The binder covers a helical face of a transposase, where charged side chains surround a small hydrophobic patch, along with a neighbouring loop. It is an antibody Fv, made of a heavy and a light variable domain.

Target sequence: MSRTLSPVDPDWPCQVKAPGSHDWERTAARWLRDLLPARYAGYSTLNRHPVLLARHAQLQIQHEMRAVRAALQTSRCELPPLGVAETVIENTIRLYAVELEQLGRLARGVRLVGDALVTGGGTHRRR

Starting design: VH: QVQLVQSGAEVKKPGASVKVSCKASGYTFDEFSINWVRQAPGQGLEWMGWILPFFDITNYAQKVQGRVTMTADTSTSTAYMDLRSLRSDDTAVYYCARKSSGGRSSALVVWGQGTTVTVSS VL: DIVMTQTPLSLSVTPGQPASISCKSSQSYVLGPDNVSPYWYLQKPGQPPQLLIYKISNRASGVPDRFSGSGSGTDFTLKISRVEAEDVGIYYCMQSDGLIATFGQGTKVEIK

Computed backbone of the complex, before any changes:
């Protein structure tokens, strides 16, 4: 029986092969590992279980987004006393906004990959 | 599926304003910036700016600074580009575009179909 | 301001022959390992631009392997190893520092 096949979500990370394709889980694990601090590369339990990498990456991105959002929201108050010029402050706010957009896209990609790892890539079952 | 659908063609006189809409679907609208890029007849692509709807933060190209306002309505998932004090050299196709997803990239991957704005006396 | 200079601006190629397009920037754009320019686009007649190459040398999904990008610093190149009729259109390089984006002038590629 043919598998249930859906078009790849446009938010699926380009670094990861389509779910259910040959060797896609290894490309997912490699990508997820690269999202974590380098020290996590040696933790074999996480690296052998890509769903754990996805879960941890999701949590880490969520906390990073919280930190960047706080930095954005406090910049106009906290940066002038440090001697930062107004034009630099405004550019910094725009960079934080760009970073939040990047992190949001990353979080969505990690969620999609994580869900696929749980289901085996849109599995050979059901529908 | 991610889509950007733009409003229809406009014909304007010099000195008028134009407001182009870009309705987004298939993703979480306020988390992605919408970029605006225009192309005059026979000319290259010219980036005009972006808006990030969640914070209502914009950045405009220097050439159009002071004449452009980019806005977003998160309740309708629609971005707008308002260009004022139109001149004949504003005649162009105006595109909205969204960045790629799933990675850290500045590439513009999802494009609207374009809106032709003609400025003539 | 940052300027992207493409050469040539027009290129007429016999089918099956190679093509090469140069893109030079006025400033380097490396903002970190994840935000590396340039990007290459193809705009086919009557269509919006479509992404070919991201981050100097990575082919976008569905782009044939006859397209390759290379370069470093301020000098970048898009190569088409064998031009086909479907490759007709205007090619743009683009750079971005995350805040602004700048396109080159475009290179029109035609078939002889």
């Amino acid at each position: 029986m043919s598998r249930t096949l859906s078009p790849v979500d446009p938010d699926w990370p380009c670094q990861v092969k389509a779910p259910g394709s040959h060797d896609w889980e290894r490309t997912a694990a490699r990508w997820l590992r690269d999202l974590l601090p380098a020290r996590y590369a040696g933790y074999s339990t996480l690296n052998r279980h890509p769903v754990l990498l996805a879960r941890h990456a999701q949590l880490q991105i969520q906390h990073e987004m919280r930190a960047v959002r706080a930095a954005l929201q406090t910049s106009r108050c906290e940066l002038p006393p440090l001697g930062v010029a107004e034009t630099v402050i405004e550019n910094t706010i725009r960079l934080y906004a760009v970073e939040l957009e990047q992190l949001g896209r990353l979080a969505r990609g990690v969620r999609l990959v994580g869900d696929a790892l749980v289901t085996g890539g849109g599995t050979h079952r059901r529908r | 599926q991610v889509q950007l659908v733009q409003s229809g063609a406009e014909v304007k006189k010099p000195g008028a304003s134009v407001k182009v809409s870009c309705k987004a679907s298939g993703y979480t609208f306020d988390e992605f910036s919408i970029n605006w890029v225009r192309q005059a007849p026979g000319q290259g692509l010219e980036w005009m700016g972006w808006i990030l709807p969640f914070f209502d933060i914009t950045n405009y190209a220097q050439k159009v600074q002071g004449r452009v306002t980019m806005t977003a309505d998160t309740s309708t998932s629609t971005a707008y580009m308002d260009l004022r004090s139109l001149r004949s050299d504003d005649t162009a196709v105006y595109y909205c575009a969204r960045k790629s997803s799933g990675g850290r990239s500045s590439a513009l991957v999802v494009w609207g179909q374009g809106t032709t704005v003609t400025v003539s006396s | 301001d940052i300027v992207m200079t493409q050469t040539p601006l027009s290129l007429s190629v016999t089918p099956g022959q190679p093509a090469s397009i140069s893109c030079k920037s006025s400033q380097s754009y490396v903002l970190g390992p994840d935000n590396v320019s340039p990007y290459w686009y193809l705009q086919k007649p009557g269509q919006p631009p479509q992404l070919l190459i991201y981050k100097i040398s990575n082919r976008a999904s569905g782009v044939p392997d006859r397209f390759s990008g290379s370069g470093s610093g301020t000098d970048f190149t898009l190569k088409i190893s064998r031009v086909e009729a479907e490759d007709v259109g205007i090619y743009y390089c683009m750079q971005s520092d995350g805040l602004i984006a700048t396109f080159g002038q475009g290179t029109k590629v035609e078939i002889k």

Binder residues carry H: for heavy or L: for light, and target residues have no prefix. Numbering is sequential along each chain, with no antibody scheme applied. Nothing here is measured in a lab: structures and outcomes alike come from computer predictions.

At the start, the CDR-H2 loop lies over L72, A97 and L100, and CDR-H1 meets E101 and R105. CDR-H3 forms salt bridges with D11, E99 and E101, and its backbone hydrogen-bonds to R105.

## H:26 and H:52

What happens with G to F at position H:26 and L to K at position H:52?

The pair is predicted to diminish binding, so the starting design stays. H:G26 in CDR-H1 only grazes R108, while H:L52 in CDR-H2 rests on A97. The variant cannot be placed reliably, but a charged lysine may be a poor match for that nonpolar spot.

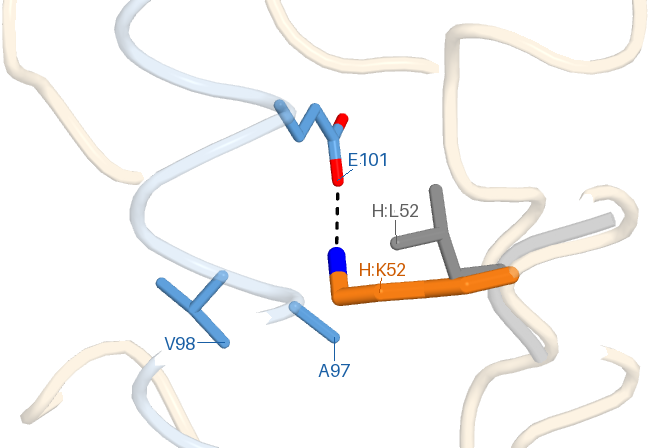
L to K at position H:52, with the old side chain gray, the new one orange, and target residues A97, V98 and E101 blue. Here and below, any dashes link polar atoms that lie close in one sampled model; only those that persist from model to model count as bonds in the text.

## H:102 and L:54

Do G to Y at position H:102 and Y to A at position L:54 matter?

Predicted binding is about the same, and neither is kept. The light framework tyrosine gives up its contact with C14, and the new CDR-H3 tyrosine takes it over, so the changes may offset each other.

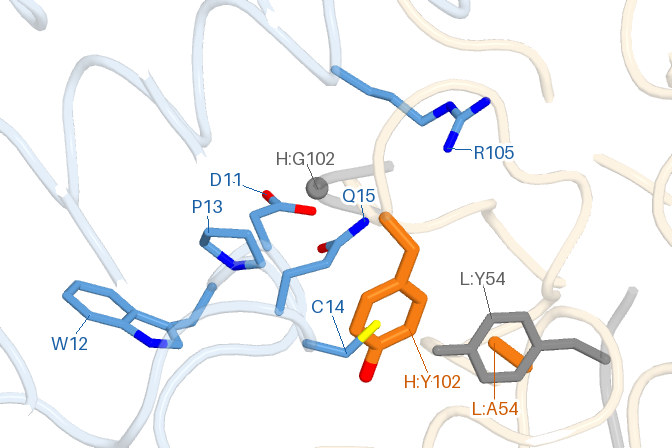
G to Y at position H:102 and Y to A at position L:54, with D11 through Q15 and R105.

## H:27 and H:54

How about Y to K at position H:27 with F to T at position H:54?

Binding is predicted to hold level, and the starting design remains. The original rings merely brush the target, H:Y27 at D11 and R108 and H:F54 at R69, so there is probably little to lose. Neither replacement makes a lasting contact, though H:T28 now meets R108.

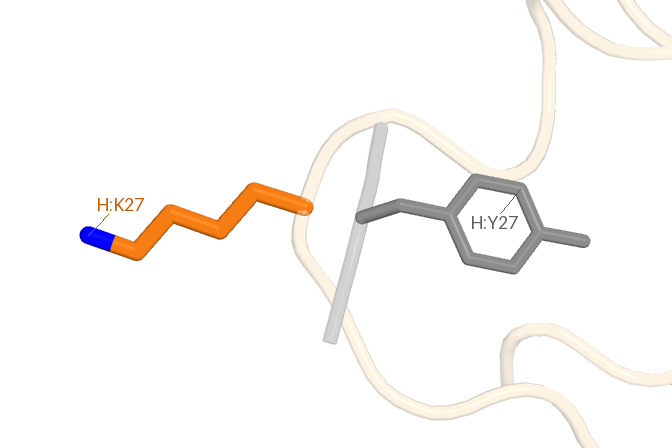
Y to K at position H:27, with the old binder laid onto the new pose.

## H:32 and H:57

What follows from F to M at position H:32 and I to Y at position H:57?

These mutations are predicted to diminish binding and are dropped. Beforehand, H:F32 lies against R105, and H:I57 against L72 and A97. The variant has no dependable modelled position. Losing a flat ring beside arginine could be costly, as could bringing a hydroxyl to the hydrophobic patch.

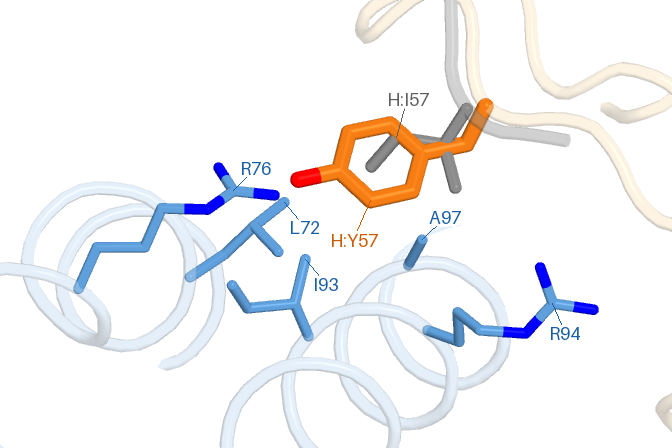
I to Y at position H:57, with L72, I93, R94 and A97.

## H:31 and H:55

What do E to R at position H:31 and F to V at position H:55 do?

They are predicted to boost binding, making this the best design so far. H:F55 covers R69, L72 and L100, whereas valine only skims A97 and L100. The smaller residue may let CDR-H2 settle differently: H:F54 gains L100, and H:I57 trades L72 for I93 and R94. H:E31 hardly touches E101, and its replacement sits near the similarly charged R69, which does not explain a gain.

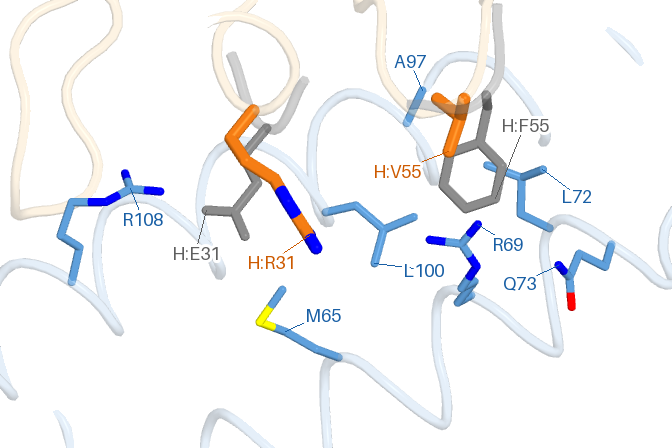
F to V at position H:55 and E to R at position H:31, with M65, R69, L72, A97 and L100.

## H:57 and H:101

How does that design respond to I to F at position H:57 and S to A at position H:101?

The prediction is a boost in binding, and both are carried forward. H:F57 keeps isoleucine's contacts with R94 and A97, though not I93. H:S101 hydrogen-bonds to the backbone of P10 and D11, while alanine holds D11 through its own backbone and also nestles against R105 and R108. Elsewhere, H:R31 no longer lies near R69, and H:Y27 meets R108. Better packing may outweigh the backbone hydrogen bonds lost at H:S33 and H:T58, but neither mutation can be credited alone.

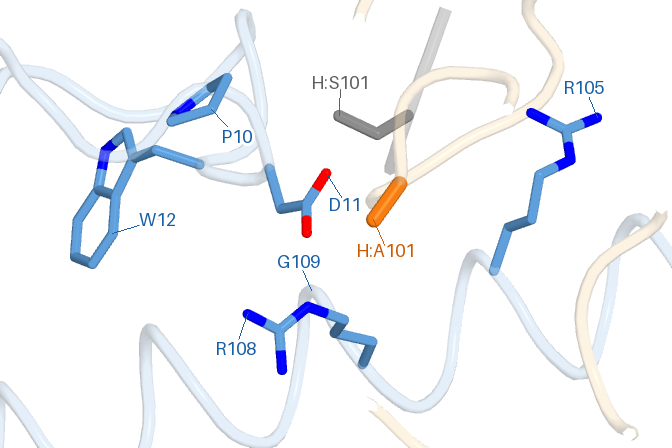
S to A at position H:101, with P10, D11, R105 and R108.

## H:27 and H:52

What comes of Y to F at position H:27 plus L to R at position H:52?

Predicted binding diminishes sharply, and the variant is set aside. In the best design so far, H:Y27 leans on R108, and H:L52 on L100 and E101. No trustworthy arrangement emerges afterwards. As with lysine, a long, charged side chain may not fit at H:52, even near an acidic residue.

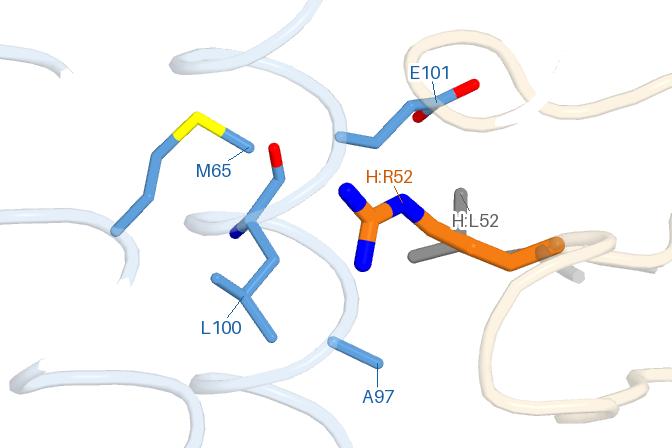
L to R at position H:52, overlaid on the earlier pose, with A97, L100 and E101.

## H:32 and H:54

What is the effect of F to Y at position H:32 and F to P at position H:54?

Together they are predicted to diminish binding greatly, so neither stays. H:F32 sits against R105 and R108, and H:F54 against R69 and L100. The variant's contacts are uncertain. Proline removes an aromatic surface and constrains the loop, while tyrosine's hydroxyl may crowd the arginines.

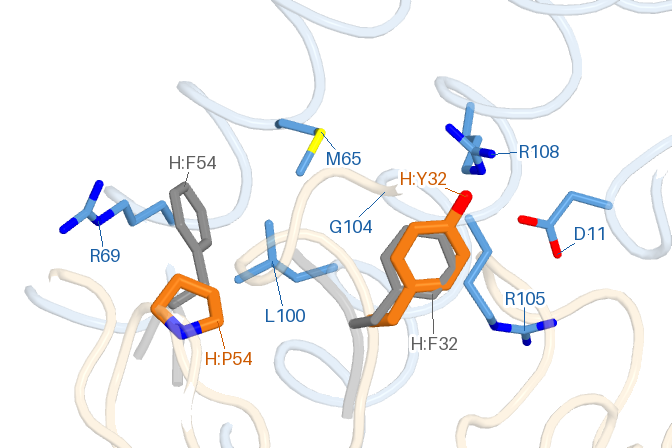
F to Y at position H:32 and F to P at position H:54, overlaid on the earlier pose, with R69, L100, R105 and R108.

## H:101 and H:103

How does CDR-H3 take A to E at position H:101 and G to D at position H:103?

Binding is predicted to diminish steeply, and both are discarded. H:A101 fits among D11, R105 and R108, and the H:G103 backbone bonds to R105. The model cannot confidently seat the variant. Acids might seem to suit the arginines, but they need more room and could be repelled by D11.

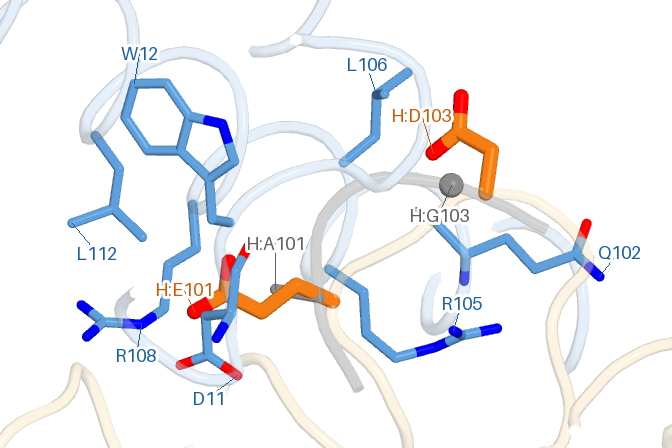
A to E at position H:101 and G to D at position H:103, overlaid on the earlier pose, with D11, R105 and R108.

## H:99 and H:103

What about K to P at position H:99 with G to S at position H:103?

This combination is predicted to diminish binding and is not kept. Proline still touches R105 but loses lysine's salt bridge to E101. Serine preserves the backbone bond to R105, so the contacts point to proline as the likelier cause.

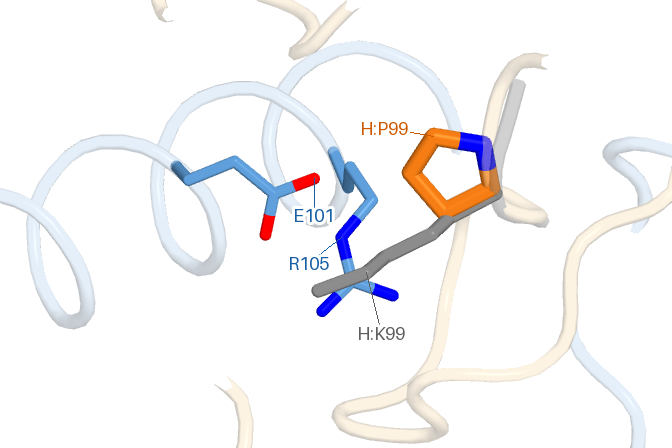
K to P at position H:99, with E101 and R105.

## H:31 and H:103

What if R to D at position H:31 accompanies G to S at position H:103?

This pairing is predicted to boost binding and becomes the best design so far. H:R31 touches M65, whereas aspartate lies against G104, and its negative charge may better suit this arginine-rich face. H:S103 again keeps the bond to R105, while H:V55 loses touch with L72. Serine's presence in an improved variant adds to the suspicion of proline at H:99.

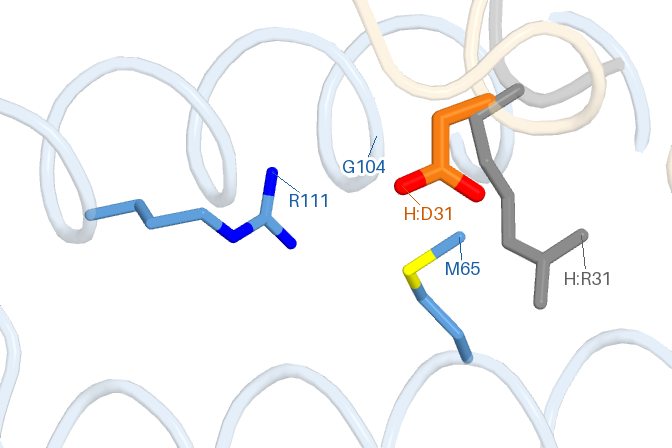
R to D at position H:31, with M65, G104 and R111.

## H:102 and L:99

Does anything shift with G to S at position H:102 and L to A at position L:99?

Predicted binding is essentially unchanged, so neither is adopted. At H:102, a backbone bond to R105 gives way to one with C14 and a contact with D11. In CDR-L3, alanine loses leucine's contact with R94 and scarcely reaches V98. Meanwhile H:A101 gains R105, so gains and losses may balance.

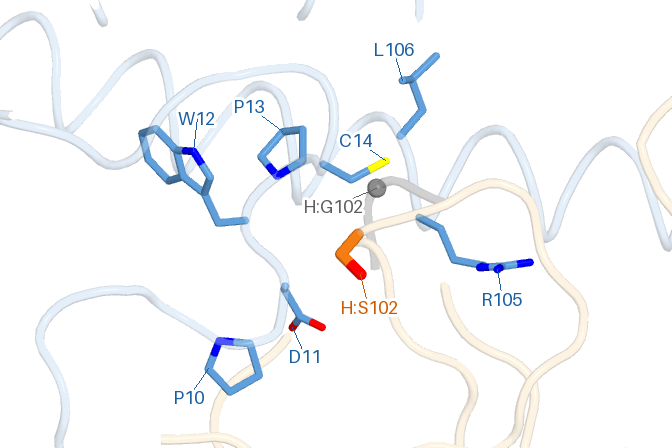
G to S at position H:102, with D11, C14 and R105.

## H:26 and H:27

How do G to M at position H:26 and Y to F at position H:27 fare?

They are predicted to diminish binding and are left behind. Methionine, like glycine, only grazes R108, while phenylalanine loses tyrosine's steady contact with it. The hydroxyl may help hold the ring there, or the loop may need glycine's flexibility.

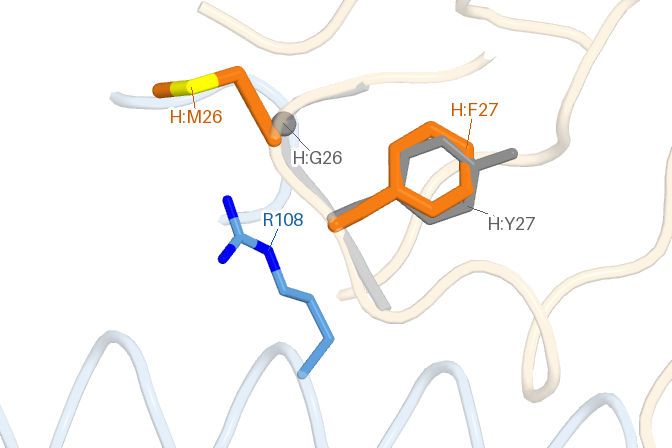
G to M at position H:26 and Y to F at position H:27, with R108.

## H:27 and H:33

What results from Y to W at position H:27 and S to R at position H:33?

Modelled binding diminishes greatly, and the best design so far stands. H:Y27 rests on R108, and the small H:S33 hydrogen-bonds to E101. With no reliable placement for the variant, crowding by either larger residue is only a plausible explanation.

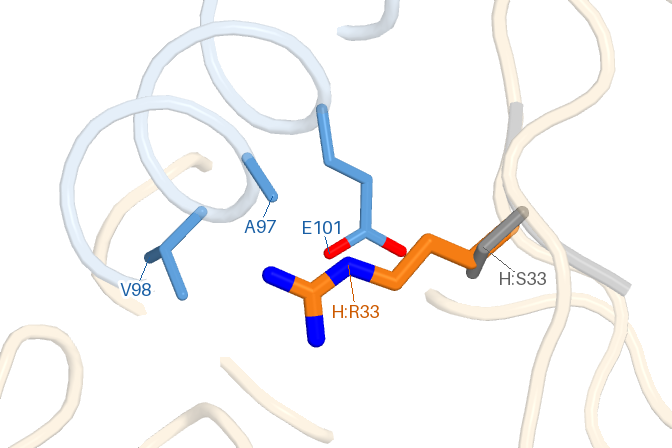
S to R at position H:33, overlaid on the earlier pose, with A97, V98 and E101.

## H:32 and H:101

Where do F to N at position H:32 and A to H at position H:101 lead?

They are predicted to diminish binding severely and are rejected. Asparagine only brushes G104 and R105, where phenylalanine presses on R105 and R108. Histidine loses alanine's hold on D11 and R108, and the neighbouring H:G102 loses its bond to R105. The missing ring and the added bulk could each unsettle this region.

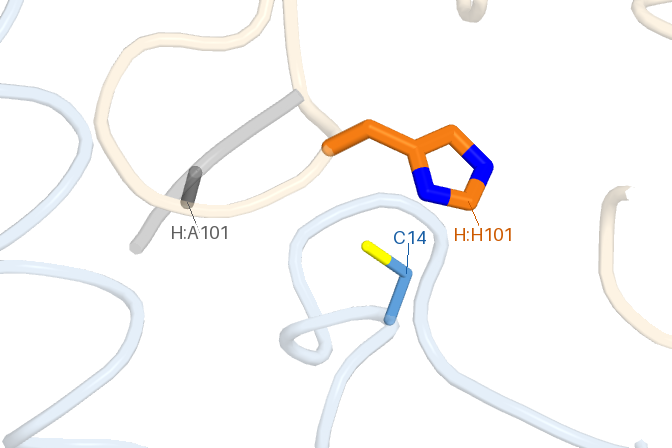
A to H at position H:101, with C14 and the old binder laid onto the new pose.

## H:100 and L:29

Do S to G at position H:100 and Y to F at position L:29 make a difference?

No real change in binding is predicted, and neither is retained. H:100 bonds to R105 through its backbone, which glycine also does. L:29, in CDR-L1, has no persistent target contact with either ring.

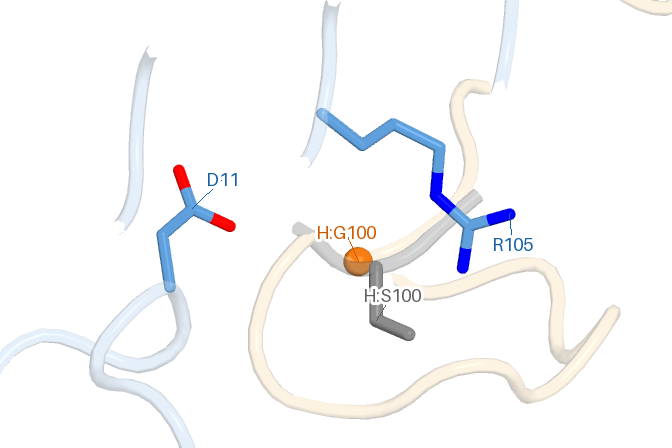
S to G at position H:100, with D11 and R105.

## H:103 and H:104

What happens after S to A at position H:103 and R to L at position H:104?

Binding is predicted to stay much the same, and the variant is not taken forward. H:103 loses its bond to R105, and H:104 loses its E99 salt bridge and Q102 contact. The new residues only skim Q15 and R105, respectively. The contacts do not explain why these losses are tolerated.

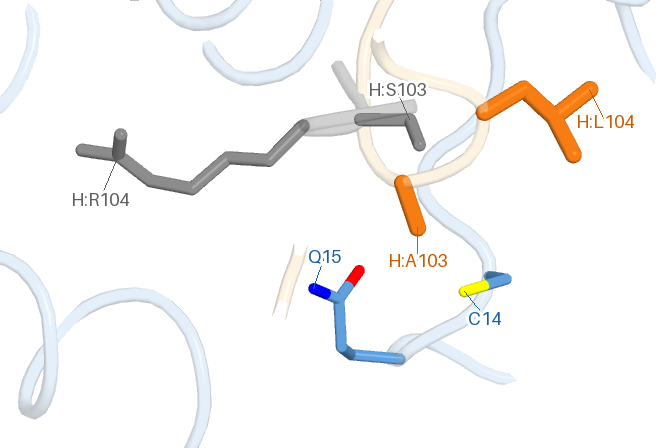
R to L at position H:104 and S to A at position H:103, with C14, Q15 and the old binder laid onto the new pose.

## The overall best

Which design ranks highest?

It is the one with H:D31, H:V55, H:F57, H:A101 and H:S103. Its predicted binding is far better than that of the start, though confidence in the modelled interface is moderate.

Final design: VH: QVQLVQSGAEVKKPGASVKVSCKASGYTFDDFSINWVRQAPGQGLEWMGWILPFVDFTNYAQKVQGRVTMTADTSTSTAYMDLRSLRSDDTAVYYCARKSAGSRSSALVVWGQGTTVTVSS VL: DIVMTQTPLSLSVTPGQPASISCKSSQSYVLGPDNVSPYWYLQKPGQPPQLLIYKISNRASGVPDRFSGSGSGTDFTLKISRVEAEDVGIYYCMQSDGLIATFGQGTKVEIK

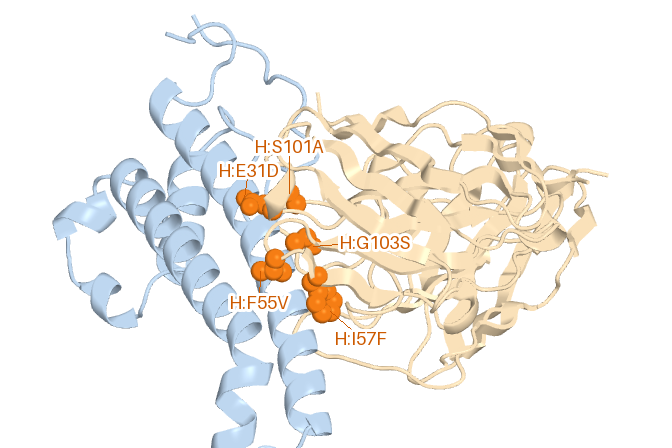
The whole final complex, with the target pale blue, the binder pale orange and side chains that differ from the start as orange spheres.

What does this target want from a binder?

The predictions favor an interface carried mostly by the heavy chain, although paired mutations leave each position's role an inference. In CDR-H2, hydrophobic H:W50, H:L52, H:F54 and H:F57 cover the patch around A97 and L100, with a compact valine at H:55. In CDR-H1, the favored residues are tyrosine at H:27 against R108, phenylalanine at H:32 against R105 and R108, and aspartate at H:31. E101 is met by a small hydrogen-bonding serine at H:33 and a lysine at H:99, while H:R98 pairs with D11. Small residues from H:100 to H:103 appear to let the backbone reach D11 and R105.

The predictions argue against long, positive side chains at H:33 or H:52, proline at H:54 or H:99, acids at H:101 and H:103, added bulk at H:26 or H:101, and replacing H:F32. An opposite charge nearby does not seem to be enough: the side chain also has to fit.